Engineer: The target is a competence protein from Clostridium.

Target sequence: MKKITNCMEISVEECLDKLLEESNGCKCEKCRYDMMAIALNNLKPYYVTTHLGEVITKIKNMEQQSEANIVVEVTKAIKKVHMSPKH

Starting binder: DDKELIIRGVKYLFERFLKNVKWVKREVRKKEKDKRKARKLIRKLVRRLIRIFIRHVITVVRRLINN

Backbone model:
């Protein structure tokens, strides 16, 4: 059974939860999904198989600054959702 | 606040860096049986990971401050 996984969804969720860990703003399920949607719509999907490539290939992917882009877009999404409170 | 989110973002990048260093060491030791060659390769790859981490921190700070 082969699976194609969008690693961006996994990474965005991990980053979001880390940045919200001690936040004073809303952390409800709806706000979390809104933040994820905003961030993911500003990031390119990244699909991988479950097969891991060579160590060198993984490092080259890191040099494409995808982790920095994830942090930037997740931070912007948190700010955007927290600026529009409806609770 | 904005400064707090930037700090947490940098902390997230640092935690990822540590995880990647552990992963590199484990994988190289699995694939390269010559200990001298493995040690040399690990050192080279960890130096690259350090440079990537620094560049990512700079990018995050610049993009979020300019916002």
């Amino acid at each position: 059974m082969k699976k194609i996984t969008n690693c961006m969804e996994i990474s965005v969720e991990e980053c979001l939860d880390k940045l919200l860990e001690e936040s004073n703003g809303c952390k409800c399920e709806k706000c979390r999904y809104d933040m994820m949607a905003i961030a993911l719509n500003n990031l390119k999907p990244y699909y991988v198989t479950t097969h891991l490539g060579e160590v060198i290939t993984k490092i080259k992917n890191m040099e494409q600054q995808s982790e920095a882009n994830i942090v930037v877009e997740v931070t912007k999404a948190i700010k955007k959702v927290h600026m529009s409170p409806k609770h | 606040d904005d400064k707090e989110l930037i700090i947490r973002g940098v902390k997230y990048l640092f935690e990822r860096f540590l995880k990647n260093v552990k992963w590199v060491k484990r994988e190289v030791r699995k694939k390269e049986k010559d200990k001298r060659k493995a040690r040399k390769l690990i050192r080279k790859l960890v130096r690259r990971l350090i440079r990537i981490f620094i560049r990512h921190v700079i990018t995050v700070v610049r993009r979020l401050i300019n916002n």

Analyst: All structures and binding effects discussed here are computed, not measured.

Engineer: What happens with L5->Y and R8->N in the binder's first helix? L5 rests against target T75, I78 and K79, while R8 hydrogen-bonds to the target backbone at L19 and E22.

Analyst: Predicted affinity rises, so this design becomes the reference, the best so far and the basis for further substitutions. Y5 keeps T75 and K79, N8 touches E22, and binder K11 and R63 gain salt bridges to target E22 and E73, respectively. The shorter asparagine may make room for K11.

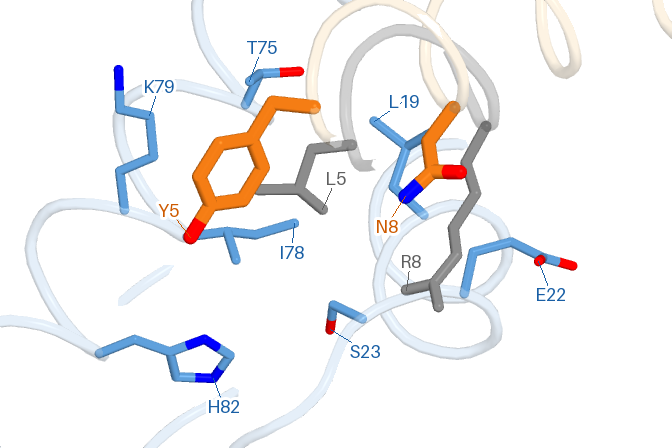
L5->Y and R8->N near target L19, E22, T75 and K79, with old side chains gray, new ones orange and target residues blue. Each close-up shows one of several predicted models, with close polar atoms joined by dashes; the text goes by what most predictions agree on, which may be fewer bonds.

Engineer: And L13->M with E27->K in the same helix? L13 contacts target E67 and V71, and E27 contacts V55.

Analyst: Predicted affinity falls. M13 retains only V71, and K27 has no stable partner. Binder L45 and R48 also lose target I59, so thinner packing may be responsible.

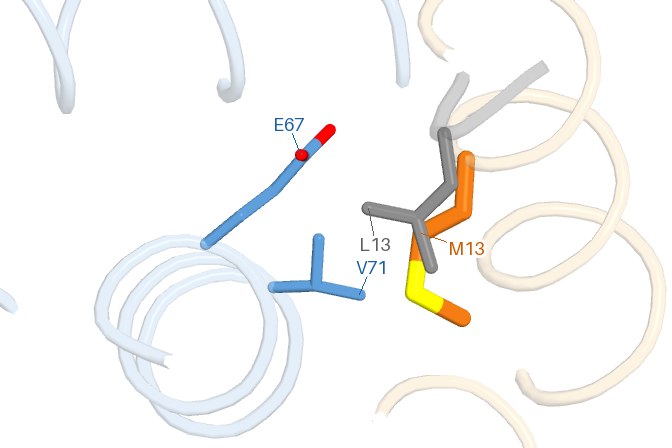
L13->M beside target E67 and V71.

Engineer: In the second helix, I52 touches target E63, and L64 covers V72 and T75. What about I52->V with L64->N?

Analyst: Predicted affinity falls sharply, and no reliable bound arrangement emerges. Polar asparagine plausibly suits the patch around V72 poorly, though shortening I52 could also matter.

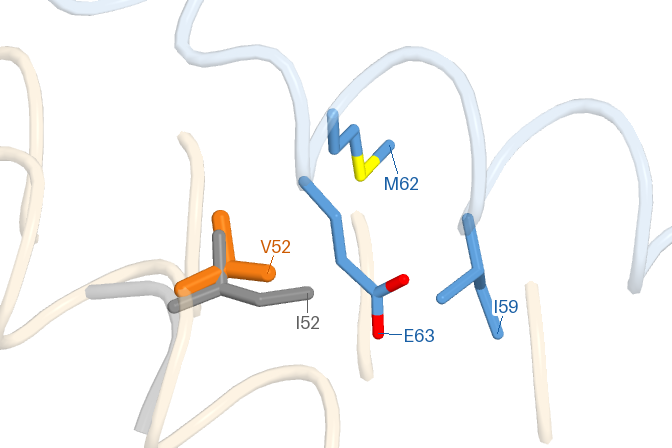
I52->V beside target I59, M62 and E63.

Engineer: How do Y12->L and K31->V fare in the first helix? Y12 lies against target C15, K18 and V71, and K31 pairs with target E54.

Analyst: There is a large fall in predicted affinity, with the binder's placement uncertain. Losing the broad aromatic ring, the salt bridge or both could explain it.

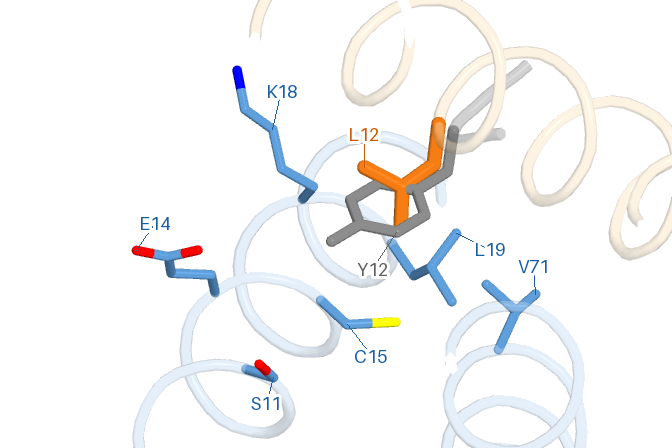
Y12->L among target C15, K18, L19 and V71.

Engineer: What about E27->P with L49->R? E27 touches target V55, while L49, in the second helix, only grazes target I59 and M62.

Analyst: Predicted affinity rises, and both substitutions enter the reference. R49 hydrogen-bonds to the M62 backbone and forms a salt bridge with target E63, while binder N20 gains a hydrogen bond to target E67. P27 makes no lasting contact, which suggests, without proving, that arginine supplies the gain.

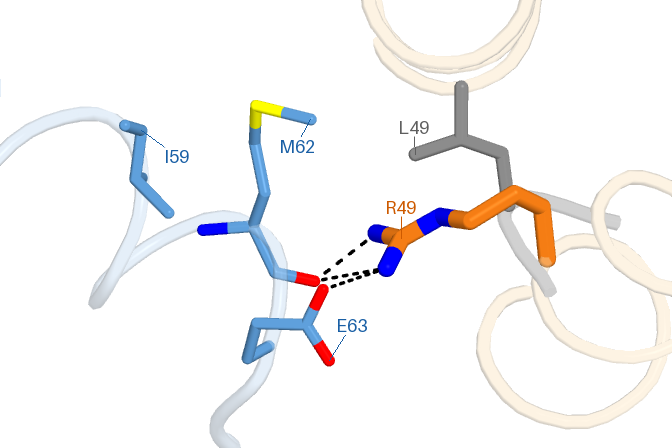
L49->R near target I59, M62 and E63.

Engineer: Binder Y12 now contacts target C15, K18, L19 and V71, and R16, a turn along, pairs with target E67. What do Y12->R and R16->Q do?

Analyst: Predicted affinity falls steeply, leaving no dependable pose. Arginine would put positive charge beside K18 on a partly nonpolar surface, and glutamine cannot keep the salt bridge. Either may hurt.

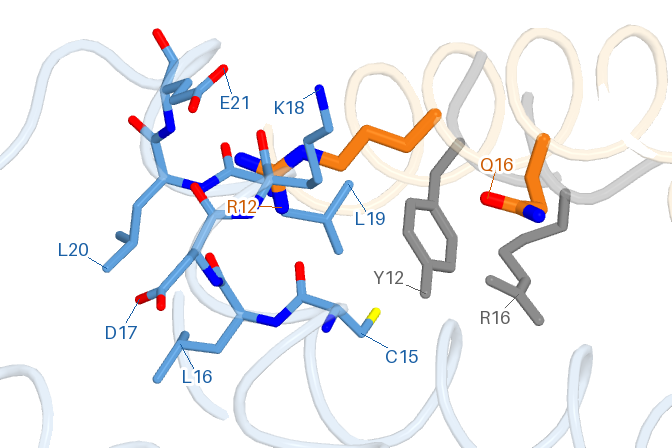
Y12->R and R16->Q laid onto the earlier design's pose, near target C15, K18 and L19.

Engineer: And Y12->I with L64->K, changing that same tyrosine and the leucine on target V72 and T75?

Analyst: Again predicted affinity falls a long way, and the new contacts are unresolved. Isoleucine may be too small to replace the ring, while lysine would bring charge to a largely nonpolar patch.

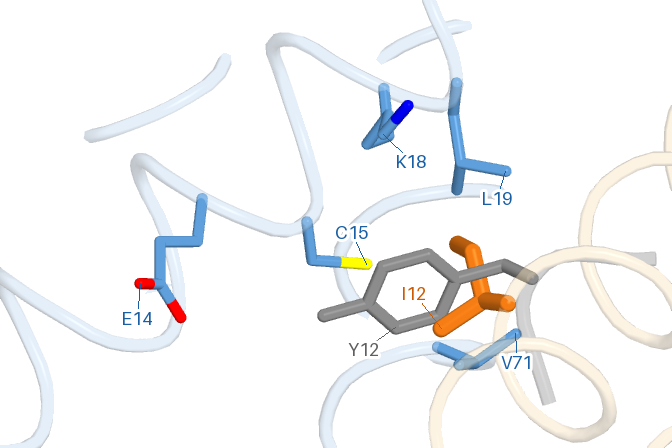
Y12->I laid onto the earlier design's pose, near target C15, K18, L19 and V71.

Engineer: What about the reversions N8->R and R49->L? N8 touches target E22, and R49 engages target M62 and E63.

Analyst: Together they make predicted affinity fall. R8 regains its hydrogen bond to the E22 backbone, but L49 merely brushes M62. The recovered bond apparently cannot offset the polar contacts lost with R49.

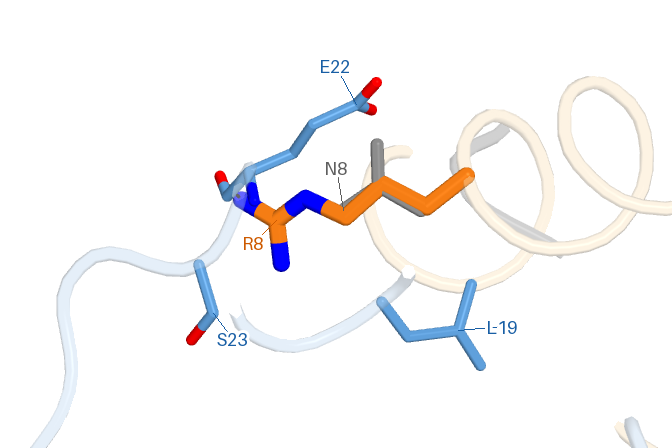
N8->R near target L19, E22 and S23.

Engineer: Binder R63, in the second helix, hydrogen-bonds to target N69, leans on V72 and pairs with E73, though it sits near K76. What if R63->Q accompanies R49->V, at the M62 and E63 contact?

Analyst: Predicted affinity falls heavily, with no trustworthy placement. Neither replacement is charged, so losing salt bridges to two target glutamates is a likely cause.

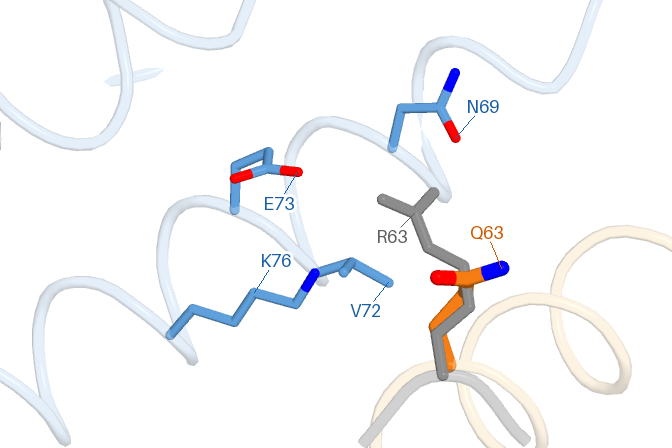
R63->Q near target N69, V72, E73 and K76.

Engineer: How about N8->F, at the contact with target E22, plus R63->P, at the contact with N69, V72 and E73?

Analyst: The fall in predicted affinity is large, and the binding geometry is unclear. Proline removes arginine's reach and may distort the helix, while phenylalanine may sit poorly beside a glutamate.

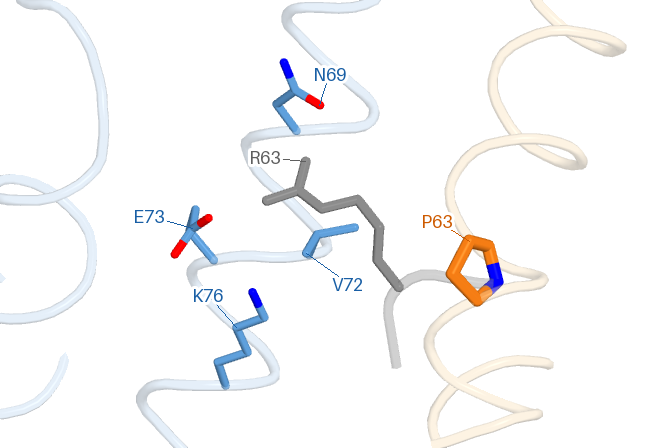
R63->P near target N69, V72, E73 and K76.

Engineer: What follows from H56->N and N67->S? H56, in the second helix, contacts target Q65 and A68, and the terminal N67 skims target K76.

Analyst: Predicted affinity rises, making this the reference. N56 keeps A68, and S67 lightly touches target K76 and K79. Binder I52 now meets target E63, and binder T59 hydrogen-bonds to Q65. A smaller residue at 56 may let the helix settle, though its effect is not isolated.

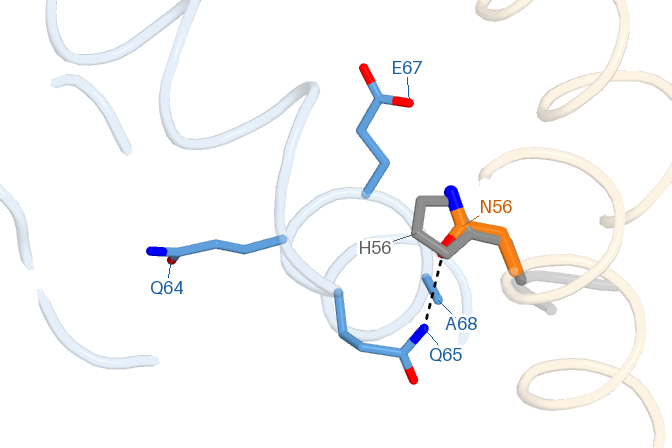
H56->N beside target Q64, Q65, E67 and A68.

Engineer: And G9->V with R63->T? G9, in the first helix, scarcely reaches target L19 and V71, while R63 holds target N69, V72 and E73.

Analyst: Predicted affinity falls sharply. V9 fits against L19 and V71, but T63 retains only V72, and binder D2 and K11 lose their salt bridges. The missing polar contacts probably outweigh the added packing.

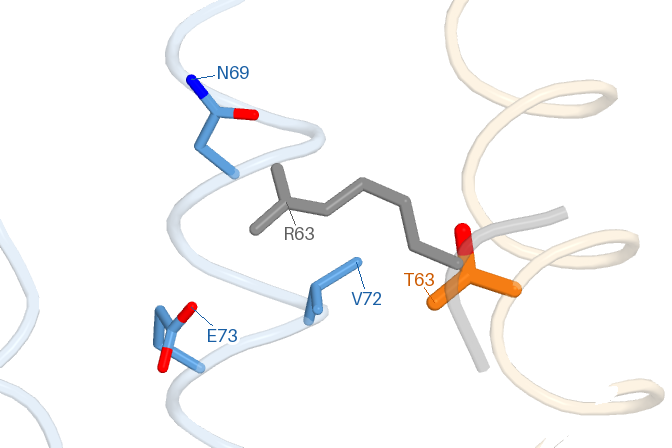
R63->T near target N69, V72 and E73.

Engineer: What about Y5->E and R49->N? Y5 lies on target T75 and K79, and R49 bonds with M62 and E63.

Analyst: This design's predicted affinity falls. E5 keeps T75 but forms no salt bridge with K79, and N49 finds no steady partner. Asparagine seems too short for arginine's role, and losing the ring may add to the cost.

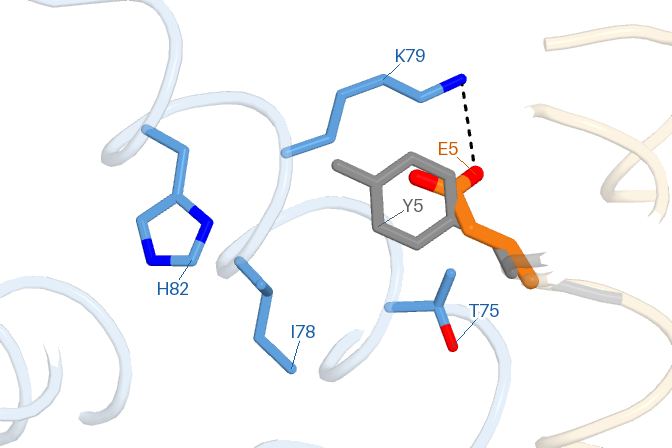
Y5->E near target T75, I78, K79 and H82.

Engineer: How do N8->R and R49->L behave in the current reference, where N8 still meets target E22 and R49 meets M62 and E63?

Analyst: Predicted affinity falls here too. R8 bonds to the E22 backbone, L49 only grazes target I59 and M62, and binder W23 shifts off those two residues. This again suggests that position 49 benefits from polar reach.

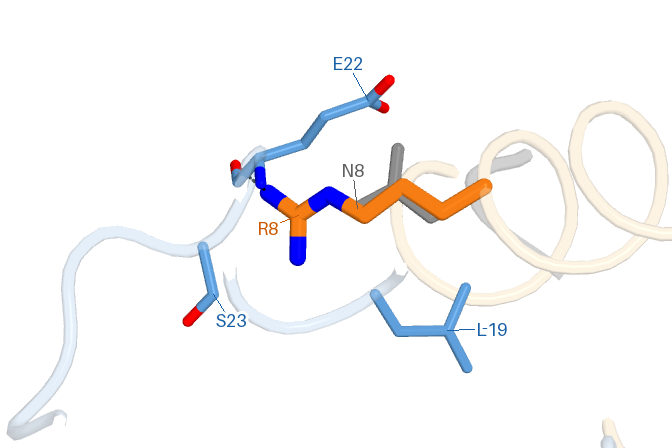
N8->R beside target L19, E22 and S23.

Engineer: And N8->D with N56->V, where the asparagines touch target E22 and A68, respectively?

Analyst: The result is a fall in predicted affinity. V56 keeps A68 and adds target Q64, but D8 places negative charge near E22. Repulsion is a plausible cause, although valine's poor fit to helices could contribute.

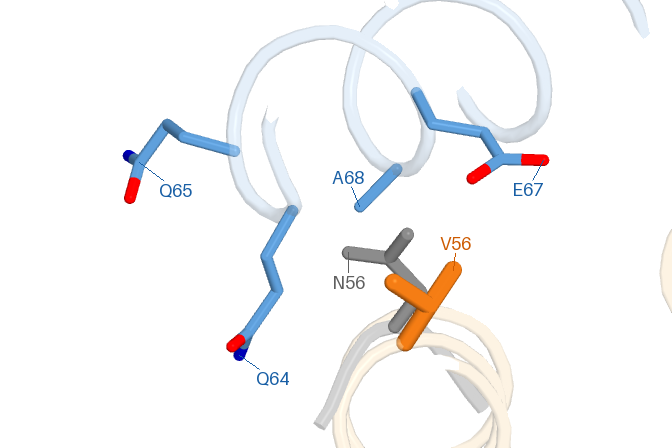
N56->V beside target Q64, Q65, E67 and A68.

Engineer: What about G9->A, at the faint contact with target L19 and V71, together with R49->L, opposite target M62 and E63?

Analyst: Predicted affinity falls. A9 makes only glancing contact with target L19, V71 and T75, and L49 hardly reaches M62. An extra methyl group seems insufficient to repay the loss of arginine's bonds.

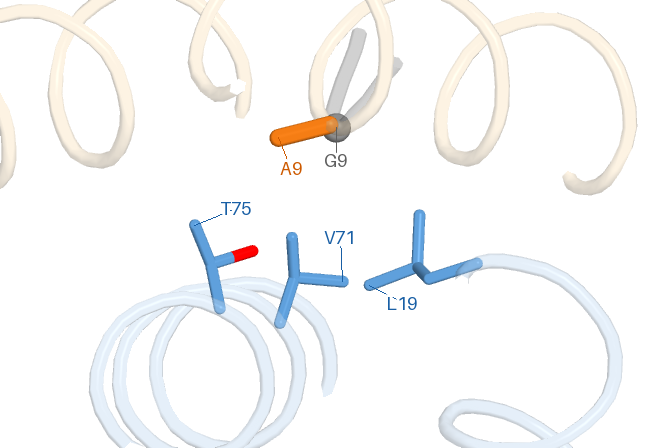
G9->A near target L19, V71 and T75.

Engineer: Binder K19, in the first helix, has no regular target contact. T59, in the second, hydrogen-bonds to target Q65 and touches A68. What do K19->G and T59->S give?

Analyst: Predicted affinity is about unchanged, so the reference stays. S59 just brushes A68, while binder R16 gains a salt bridge to target E63. The Q65 bond appears dispensable, or is compensated elsewhere.

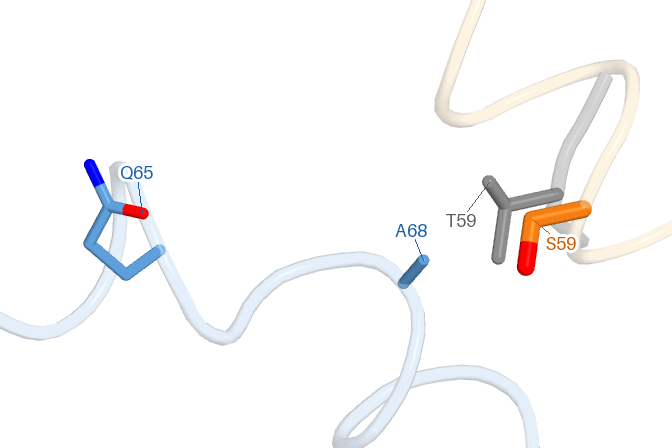
T59->S beside target Q65 and A68.

Engineer: And N56->L with T59->Y? Both old residues touch target A68, and T59 also bonds to Q65.

Analyst: Predicted affinity holds roughly level, and neither substitution is kept. L56 contacts target Q64, Q65 and A68, and Y59 keeps A68 and hydrogen-bonds to target N69. Losses elsewhere, including binder L13 leaving target V71, may cancel those gains.

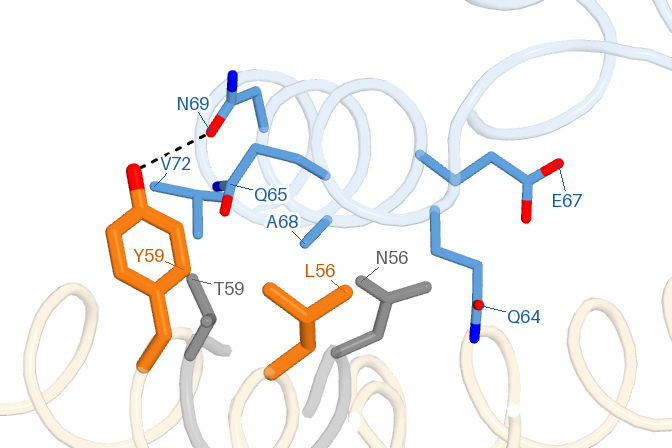
N56->L and T59->Y near target Q64, Q65, A68 and N69.

Engineer: Which design is best overall?

Analyst: The one carrying L5->Y, R8->N, E27->P, L49->R, H56->N and N67->S. Its predicted affinity is far above the starting binder's, and its interface is modelled with confidence.

Its sequence: DDKEYIINGVKYLFERFLKNVKWVKRPVRKKEKDKRKARKLIRKLVRRRIRIFIRNVITVVRRLINS

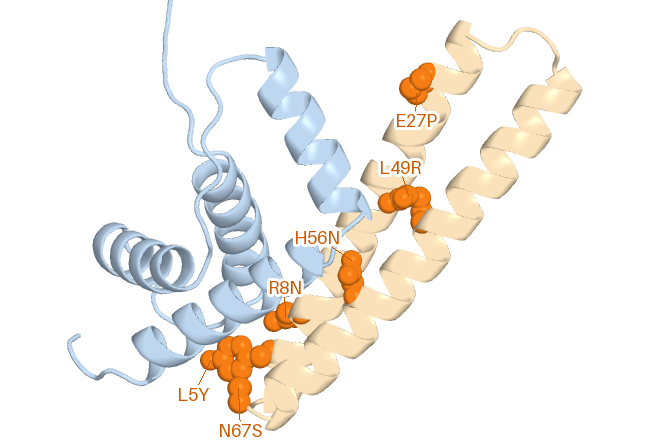
The whole final complex, with the target pale blue, the binder pale orange and side chains that differ from the start as orange spheres.

Engineer: What does this target want from a binder?

Analyst: The predictions favor nonpolar packing bordered by complementary charges. Binder Y12, L13, V60 and L64 cover the target surface around V71, V72 and T75, with an aromatic ring apparently preferred at 12 and a hydrophobic side chain at 64. Binder Y5 and W23 extend the packing to target K79 at one end and I59 and M62 at the other.

Long, positive side chains suit the target's glutamates, especially binder R49 at E63 and R63 at E73, supported by K11 at E22 and R16 at E67. Small, neutral asparagine is favored at binder positions 8 and 56, although 56 and 59 tolerate some variety.

The predictions argue against removing the binder's ring at 12, making 64 polar, replacing arginine at 49 or 63, or placing an acid at 8. Because every design changes two residues together, these preferences for single positions remain inferences.